Fitting a helical minibinder to a bacterial GRAM domain

The surface this binder covers, on a bacterial GRAM domain-containing protein, is a stretch of strands and loops where exposed phenylalanines, leucines and isoleucines lie beside polar side chains. The binder is a 66-residue minibinder with three helices. Every structure and binding effect here is computed, with nothing measured.

Target sequence: MKTPFQIDERLIKQGGANLQRGIETVGGQLYLTNQRLVFESHRLNVQTGAVIIPISKIVSVKACWTKFLNIIPLLPNSISVSTSDNQIYALVVFNRNEWLSAITAQRG

Starting binder: DKEDEKYMAKLFEAAALVVNGRKSDKKDLEKLREKLKELAKKANDRFKDYFNQFAFNIEQLIEERQ

The predicted pose of the binder on its target:
């Protein structure tokens, strides 16, 4: 993880992912720590930082369909992460039930 | 422009192939993944992410057929 670890932070799970924001999609790596869910895009990030979601801000995680152009359902292989500031992150992941379980376990 | 319209048409065709990939065997999925990666190489930066996303989805279907 290129994002610096915080004090007492340790890595729990990582894997390849696509972040979907509206109609745009970007590939990268998703990391779950005991403190944060962090997405780092494969692109150079001079203008774009990592998407950093403190676990304390996660309101819900649930399975959802991956969609093209936010309309056309492709596959049932995404998770939806909702935050307390009303942001929703759709992430295409491998083995999504493992991700759902891991994130839920860190939320307490 | 006309180049964008060409790649948008290819994206819609690819989306249909991804959806139908749920019924495909591993060998056909591997061919589709390779085709999507080639489209990503040829596409401008705007469309590369979409083709790579589709390839990522096909890779999951391939992994499921282990």
């Amino acid at each position: 993880m290129k994002t610096p670890f915080q004090i007492d932070e340790r890595l729990i799970k990582q894997g390849g992912a696509n972040l979907q924001r509206g109609i745009e999609t970007v590939g990268g790596q998703l990391y779950l720590t005991n403190q944060r869910l962090v997405f780092e895009s494969h692109r150079l990030n001079v203008q774009t930082g990592a998407v950093i979601i403190p676990i304390s801000k996660i309101v819900s995680v649930k399975a959802c369909w991956t969609k093209f152009l936010n309309i056309i359902p492709l596959l049932p292989n995404s998770i939806s992460v909702s935050t307390s500031d009303n942001q929703i992150y759709a992430l295409v992941v491998f083995n999504r039930n493992e991700w759902l379980s891991a994130i839920t376990a860190q939320r307490g | 422009d006309k180049e964008d319209e060409k790649y948008m048409a290819k994206l819609f065709e690819a989306a249909a192939l991804v959806v139908n990939g749920r019924k495909s065997d591993k060998k056909d999925l591997e061919k589709l993944r390779e085709k999507l990666k080639e489209l990503a190489k040829k596409a401008n930066d705007r469309f590369k992410d979409y083709f790579n996303q589709f390839a990522f989805n096909i890779e999951q279907l391939i992994e499921e057929r282990q």

At the start, the binder's first helix lays L11, F12 and A15 against target F68, and V18, V19 and R22 against target L74 or L75. Its third helix adds Y50, F54 and L61 to that hydrophobic patch, while F56, E59, Q60 and E63 gather around target F94. Polar links include a salt bridge from binder D49 to target R43 and hydrogen bonds from binder N57 and Q60 to target N77. Each mutant is made from the running best, initially this design, and all replacements are in the binder.

V19I+N57L+Q60A+E63Q leaves predicted binding essentially unchanged. Binder L57 gives up the hydrogen bond to target N77 but reaches T66 and L74 as well as L75. Binder A60 loses the glutamine's hydrogen bonds, while I19 and Q63 keep their predecessors' partners. Extra packing may offset the lost polar contacts, and the starting design remains the running best.

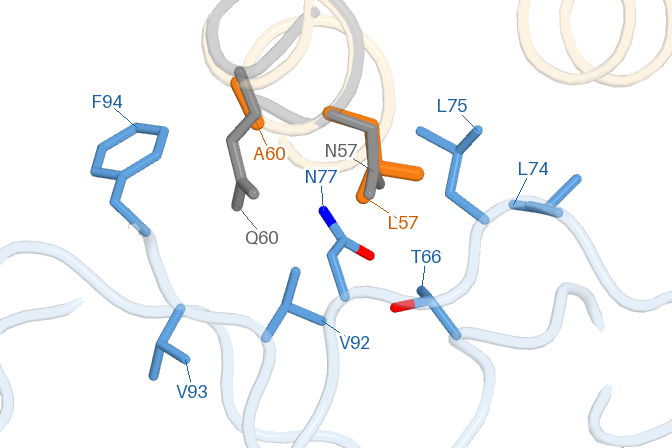
N57L+Q60A near target L74, L75, N77 and F94, with old side chains gray, new ones orange and target residues blue. Here and below, any dashes link polar atoms that lie close in one sampled model; some don't hold up in repeat predictions, and the text doesn't count them.

With V19I+F47Y+E63R, predicted binding is greatly improved. Binder I19 offers target L74 a larger hydrophobic group, R63 stays against target F94, and Y47, in a loop, makes no lasting target contact. Binder F56 trades target N18 for V93, and binder Q60 loses its hydrogen bond to the V93 backbone. Arginine may suit an aromatic ring better than glutamate does, but the credit cannot be divided. All three replacements are carried forward.

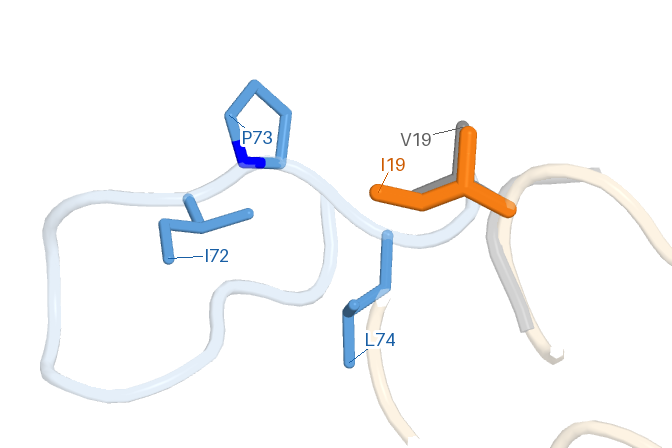
V19I beside target I72, P73 and L74.

F12I+D49R+Q60Y+L61K is expected to hurt badly, and the binder can no longer be placed reliably. Binder F12 had covered target F68, L69 and I72, a wide span for isoleucine. D49R turns the partner of target R43 into a like charge, and L61K brings charge to a position that touched target L75. Any of these could contribute.

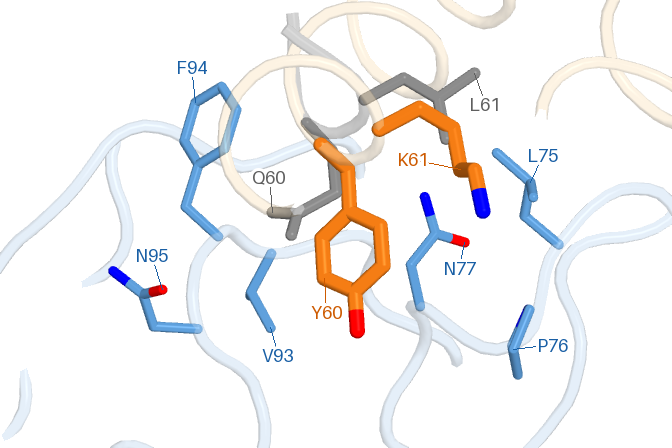
Q60Y+L61K with target L75, N77, F94 and N95.

E59D alone makes the modelled interaction stronger and joins the running best. This third-helix residue keeps its charge and its contact with target F94 while becoming one methylene shorter. Next door, binder Q60 gains a hydrogen bond to the backbone of target N95, so the shorter acid may let this end of the helix settle more comfortably.

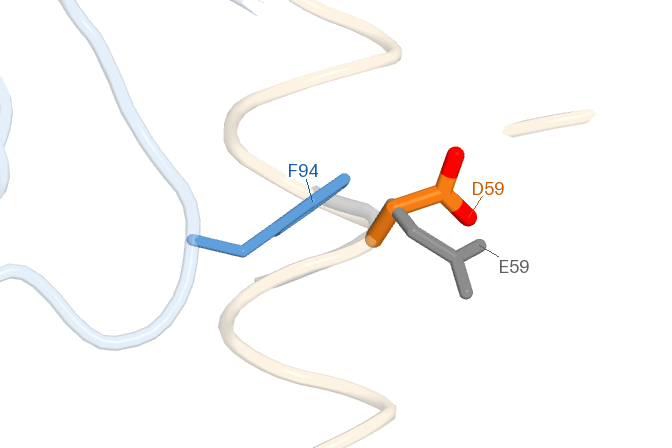
E59D next to target F94.

Q60A alone is predicted to bind far more weakly. Alanine still touches target F94 but cannot keep the side-chain hydrogen bond to the N95 backbone, and binder F56 regains target N18. The lost bond may matter in this particular sequence, although the first mutant carried the same alanine at no net cost.

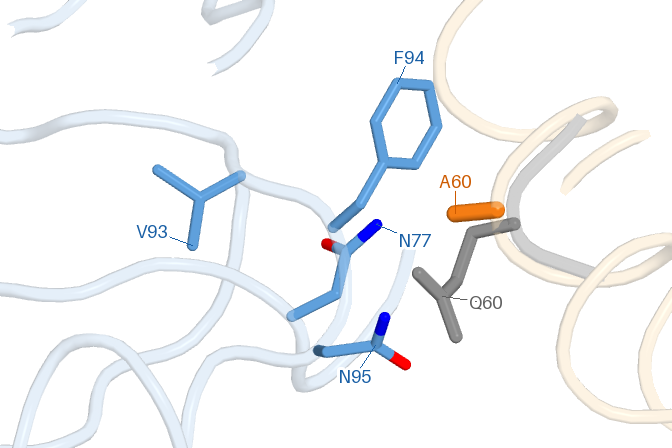
Q60A among target N77, V93, F94 and N95.

F54M+F56L+D59E sharply reduces predicted binding, leaving no dependable model of the complex. Binder F54 had bridged target F68 and L74, while binder F56 lay across target G16, A17, V92, V93 and F94. Methionine and leucine are hydrophobic too, but probably cannot cover those surfaces as flat rings do. The mutant also undoes the helpful E59D.

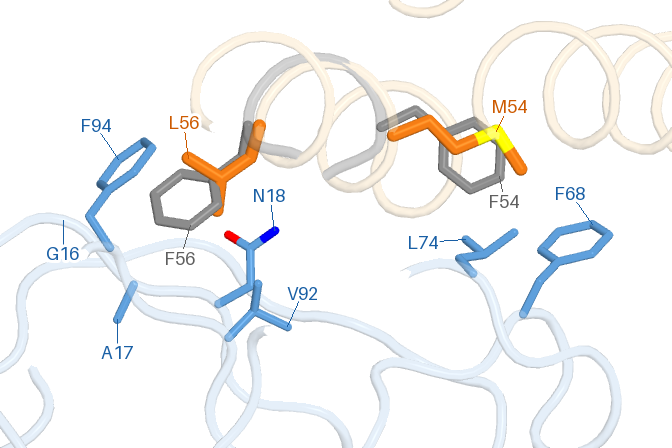
F54M+F56L facing target G16, A17, F68, L74 and F94.

For I19F+D45N+D59M+R63Q, the modelled interaction gets much weaker. Binder F19 adds target W65 and P73 to its L74 contact, and binder M59 and Q63 stay on target F94. Binder loop position 45 loses a marginal contact with target R43, and binder Q60 switches its hydrogen bonding from target N95 to N77 and V93. Broader contact at one position evidently does not guarantee a better prediction.

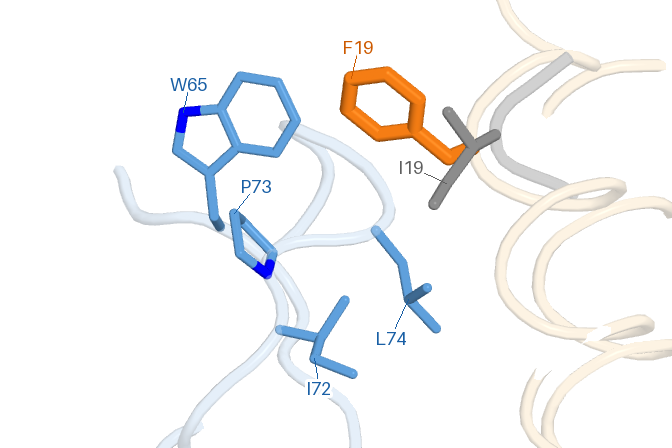
I19F with target W65, I72, P73 and L74.

R22Q+D49K+N57H+L61M is predicted to bind much more weakly, with its placement uncertain. Binder R22, N57 and L61 all rested on target L75, so that leucine's surroundings change from several sides at once. Lysine at binder position 49 also cannot form the salt bridge with target R43 and might repel it.

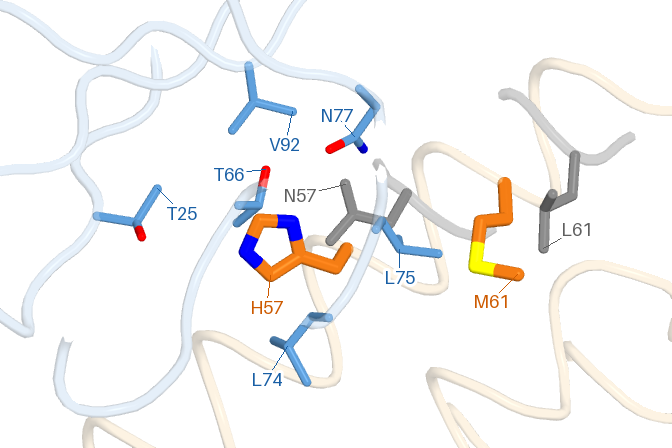
N57H+L61M around target L74, L75 and N77.

R22I+Y50Q+Q60L brings a large drop in predicted binding and no trustworthy bound arrangement. Binder Y50 had done two jobs, hydrogen bonding to the backbone of target I23 while its ring met I23, F68 and L69. Glutamine is unlikely to do both. Binder L60 cannot bond to target N95, and binder I22 lacks the reach of the arginine that touched target L75 and P76.

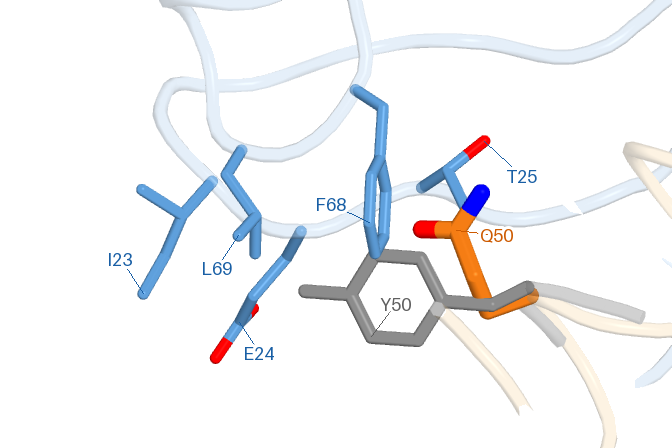
Y50Q near target I23, T25, F68 and L69.

With A15S+I19Q+F54Y+R63S, predicted binding is heavily reduced and the new contacts cannot be read. Binder A15, I19 and F54 had presented nonpolar surfaces to target F68 or L74. Each now carries a polar group, which is generally costly to bury without a hydrogen-bond partner. Binder S63 also has much less to offer target F94.

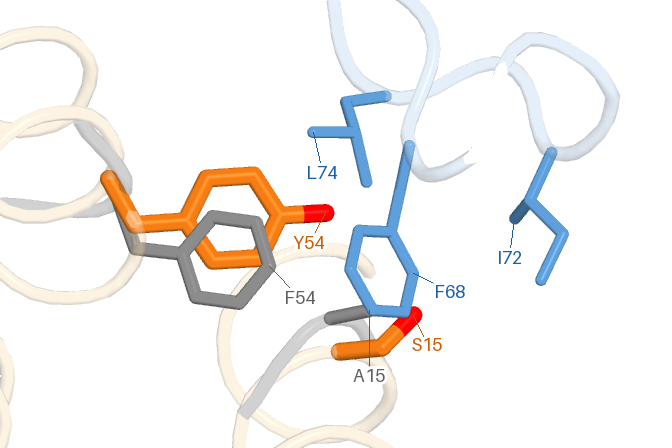
F54Y+A15S overlaid on the earlier design's pose, with target F68, I72 and L74.

A15I+F54W+L61V+R63A is expected to do considerable harm, and the binder finds no convincing position. The larger side chains at binder positions 15 and 54 may crowd target F68, while the smaller ones at 61 and 63 may fall short of target L75 and F94. Shape seems to count as well as hydrophobicity.

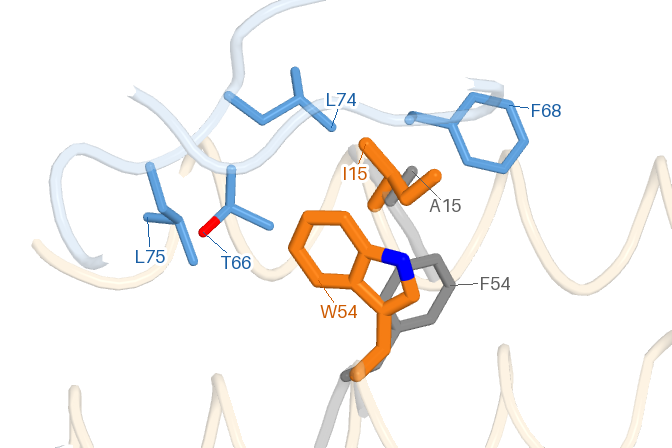
F54W+A15I beside target T66, F68, L74 and L75.

L11W+F54W+D59M greatly weakens the modelled interaction, again without a reliable complex. Binder L11 and F54 had approached target F68 from different helices, and a pair of tryptophans may be too bulky there. The aspartate beside target F94 is removed too, so crowding is only one candidate.

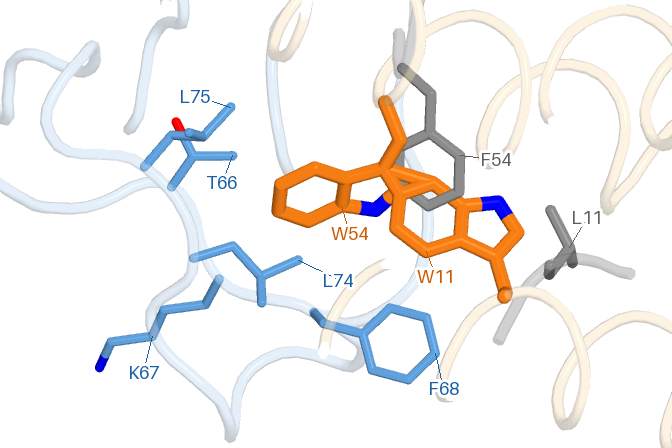
F54W+L11W with target K67, F68 and L74.

Under F12A+D45Q+Q60A, predicted binding falls steeply and the binder's placement is unresolved. Alanine strips away the binder ring that covered target F68, L69 and I72. That looks costly, but Q60A already hurt this same running best by itself, so the separate effects of F12A and the loop replacement are unknown.

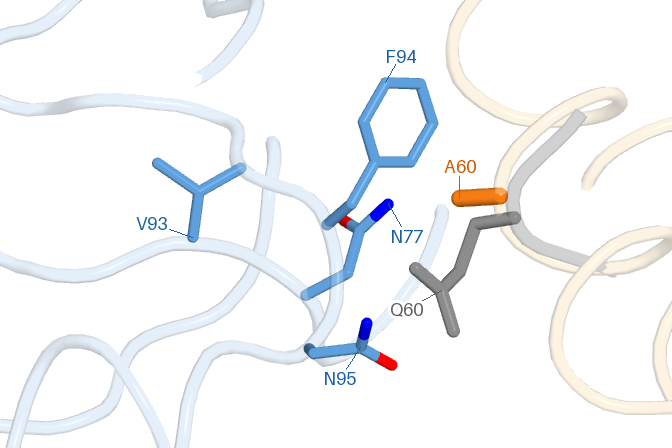
Q60A shown with target N77, V93, F94 and N95.

L11N+F56S+N57D+R63V is predicted to bind far less tightly, with no well-defined complex. Small polar residues replace the binder leucine on target F68 and the ring that stretched from target G16 to F94, probably sacrificing much buried surface. Binder D57 also puts a charge where a neutral amide met target L75 and N77.

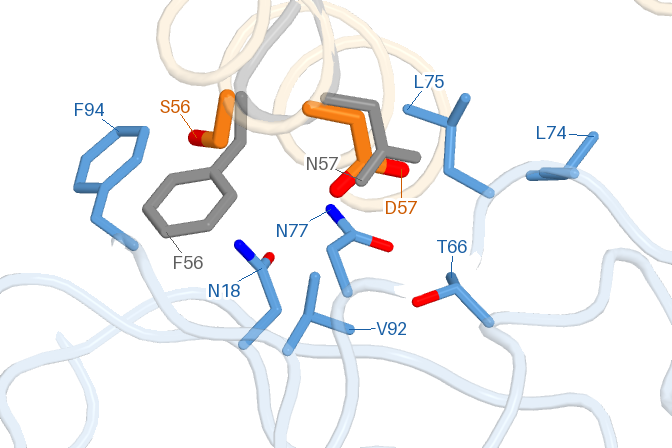
F56S+N57D overlaid on the earlier design's pose, with target N18, L75, N77, V92 and F94.

E5M+N20E+D45P+R63Q makes the modelled interaction much weaker. Binder M5, E20 and P45 have no persistent target contacts, and Q63 still touches target F94. Elsewhere, binder V18, F56 and D59 lose target L75, V93 and F94 respectively, although binder R22 gains target W65 and a hydrogen bond to the L74 backbone. The binder may sit differently, but the contacts do not identify the cause.

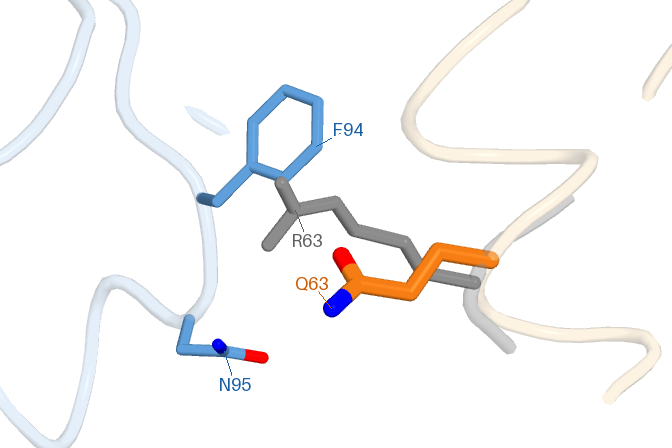
R63Q next to target F94 and N95.

D45W+Y50M+N57Y+D59V is expected to hurt severely, and no bound position can be trusted. Methionine cannot reproduce the hydrogen bond from binder Y50 to target I23, and tyrosine may be too large where binder N57 fitted against target L75 and N77. The acids near target R43 and F94, binder D45 and D59, are also gone.

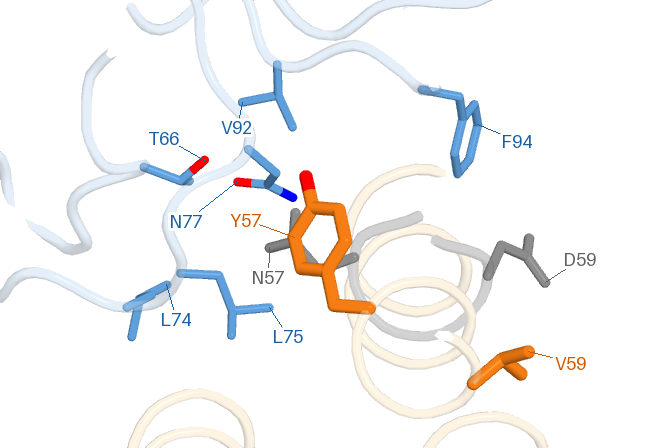
N57Y+D59V among target L74, L75, N77 and F94.

D1S+Y7S+L32K+Q60A is predicted to bind much more tightly and becomes the running best. Binder positions 1, 7 and 32, at the N terminus and in the first and second helices, have no regular target contact before or after. Binder A60 keeps target F94 but loses the N95 hydrogen bond, and binder V18 gains target L74. These contacts hardly explain the gain. Since Q60A alone hurt, the other replacements presumably act indirectly, perhaps through the binder's fold or exposed surface.

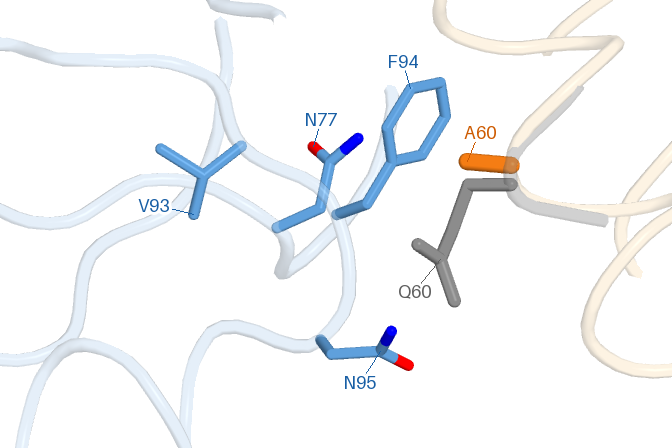
Q60A beside target N77, V93, F94 and N95.

With A40G+N57L+A60V+R63S, predicted binding is reduced, and the mutant is not kept. Binder L57 again exchanges the hydrogen bond to target N77 for contact with T66 and L74. Binder V60 and S63 remain on target F94, while binder V18 loses target L75. Glycine at position 40, off the interface, could also loosen the binder's second helix.

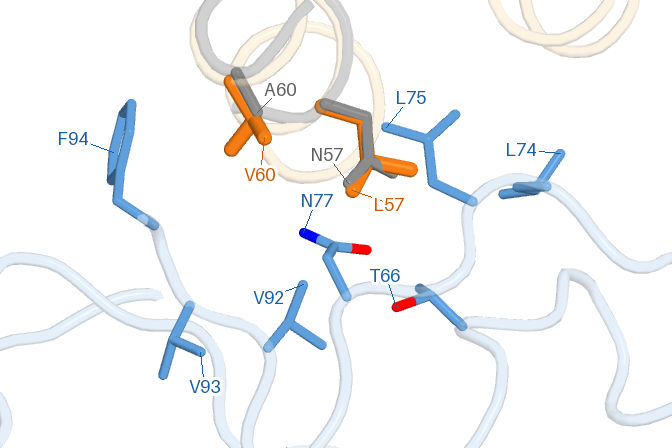
N57L+A60V with target T66, L74, L75, N77 and F94.

The best design overall is the starting binder with D1S+Y7S+V19I+L32K+F47Y+E59D+Q60A+E63R. Its predicted binding is greatly improved over the start, and its interface is modelled with confidence.

Final binder: SKEDEKSMAKLFEAAALVINGRKSDKKDLEKKREKLKELAKKANDRYKDYFNQFAFNIDALIRERQ

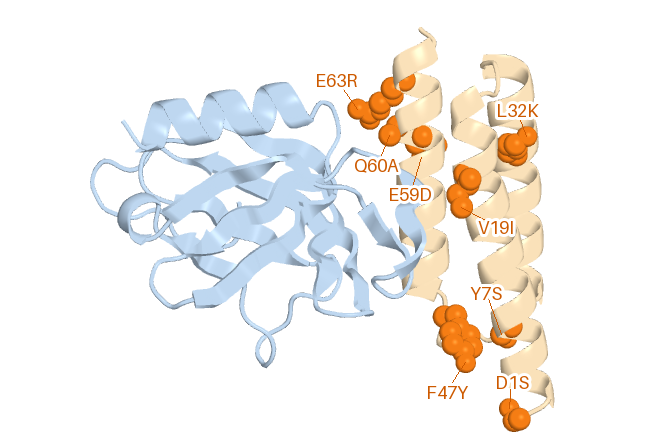
The whole final complex, with the target pale blue, the binder pale orange and side chains that differ from the start as orange spheres.

The predictions favor a binder that fits closely around target F68, L74 and L75, using nonpolar L11, F12, V18, I19, F54 and L61, and lays the F56 ring across the surface from target G16 to F94. Polar contacts complete the fit: binder D49 pairs with target R43, Y50 bonds to the target I23 backbone, Q53 to target Q20 and T25, N57 to target N77, and R22 to the backbone of target P73 and L74. Most of these positions were changed only in combination, and V18 and Q53 never, so their individual importance is inferred.

Around target F94, the predictions prefer aspartate to glutamate at binder position 59, and every mutant that gave up R63 fared worse, though always with other replacements. Whether position 60 can be alanine depends on the rest of the binder, including residues outside the interface. The computed results argue against combinations that remove the rings at binder positions 12, 50, 54 or 56, put a positive charge at 49, or bring polar groups or extra bulk against target F68.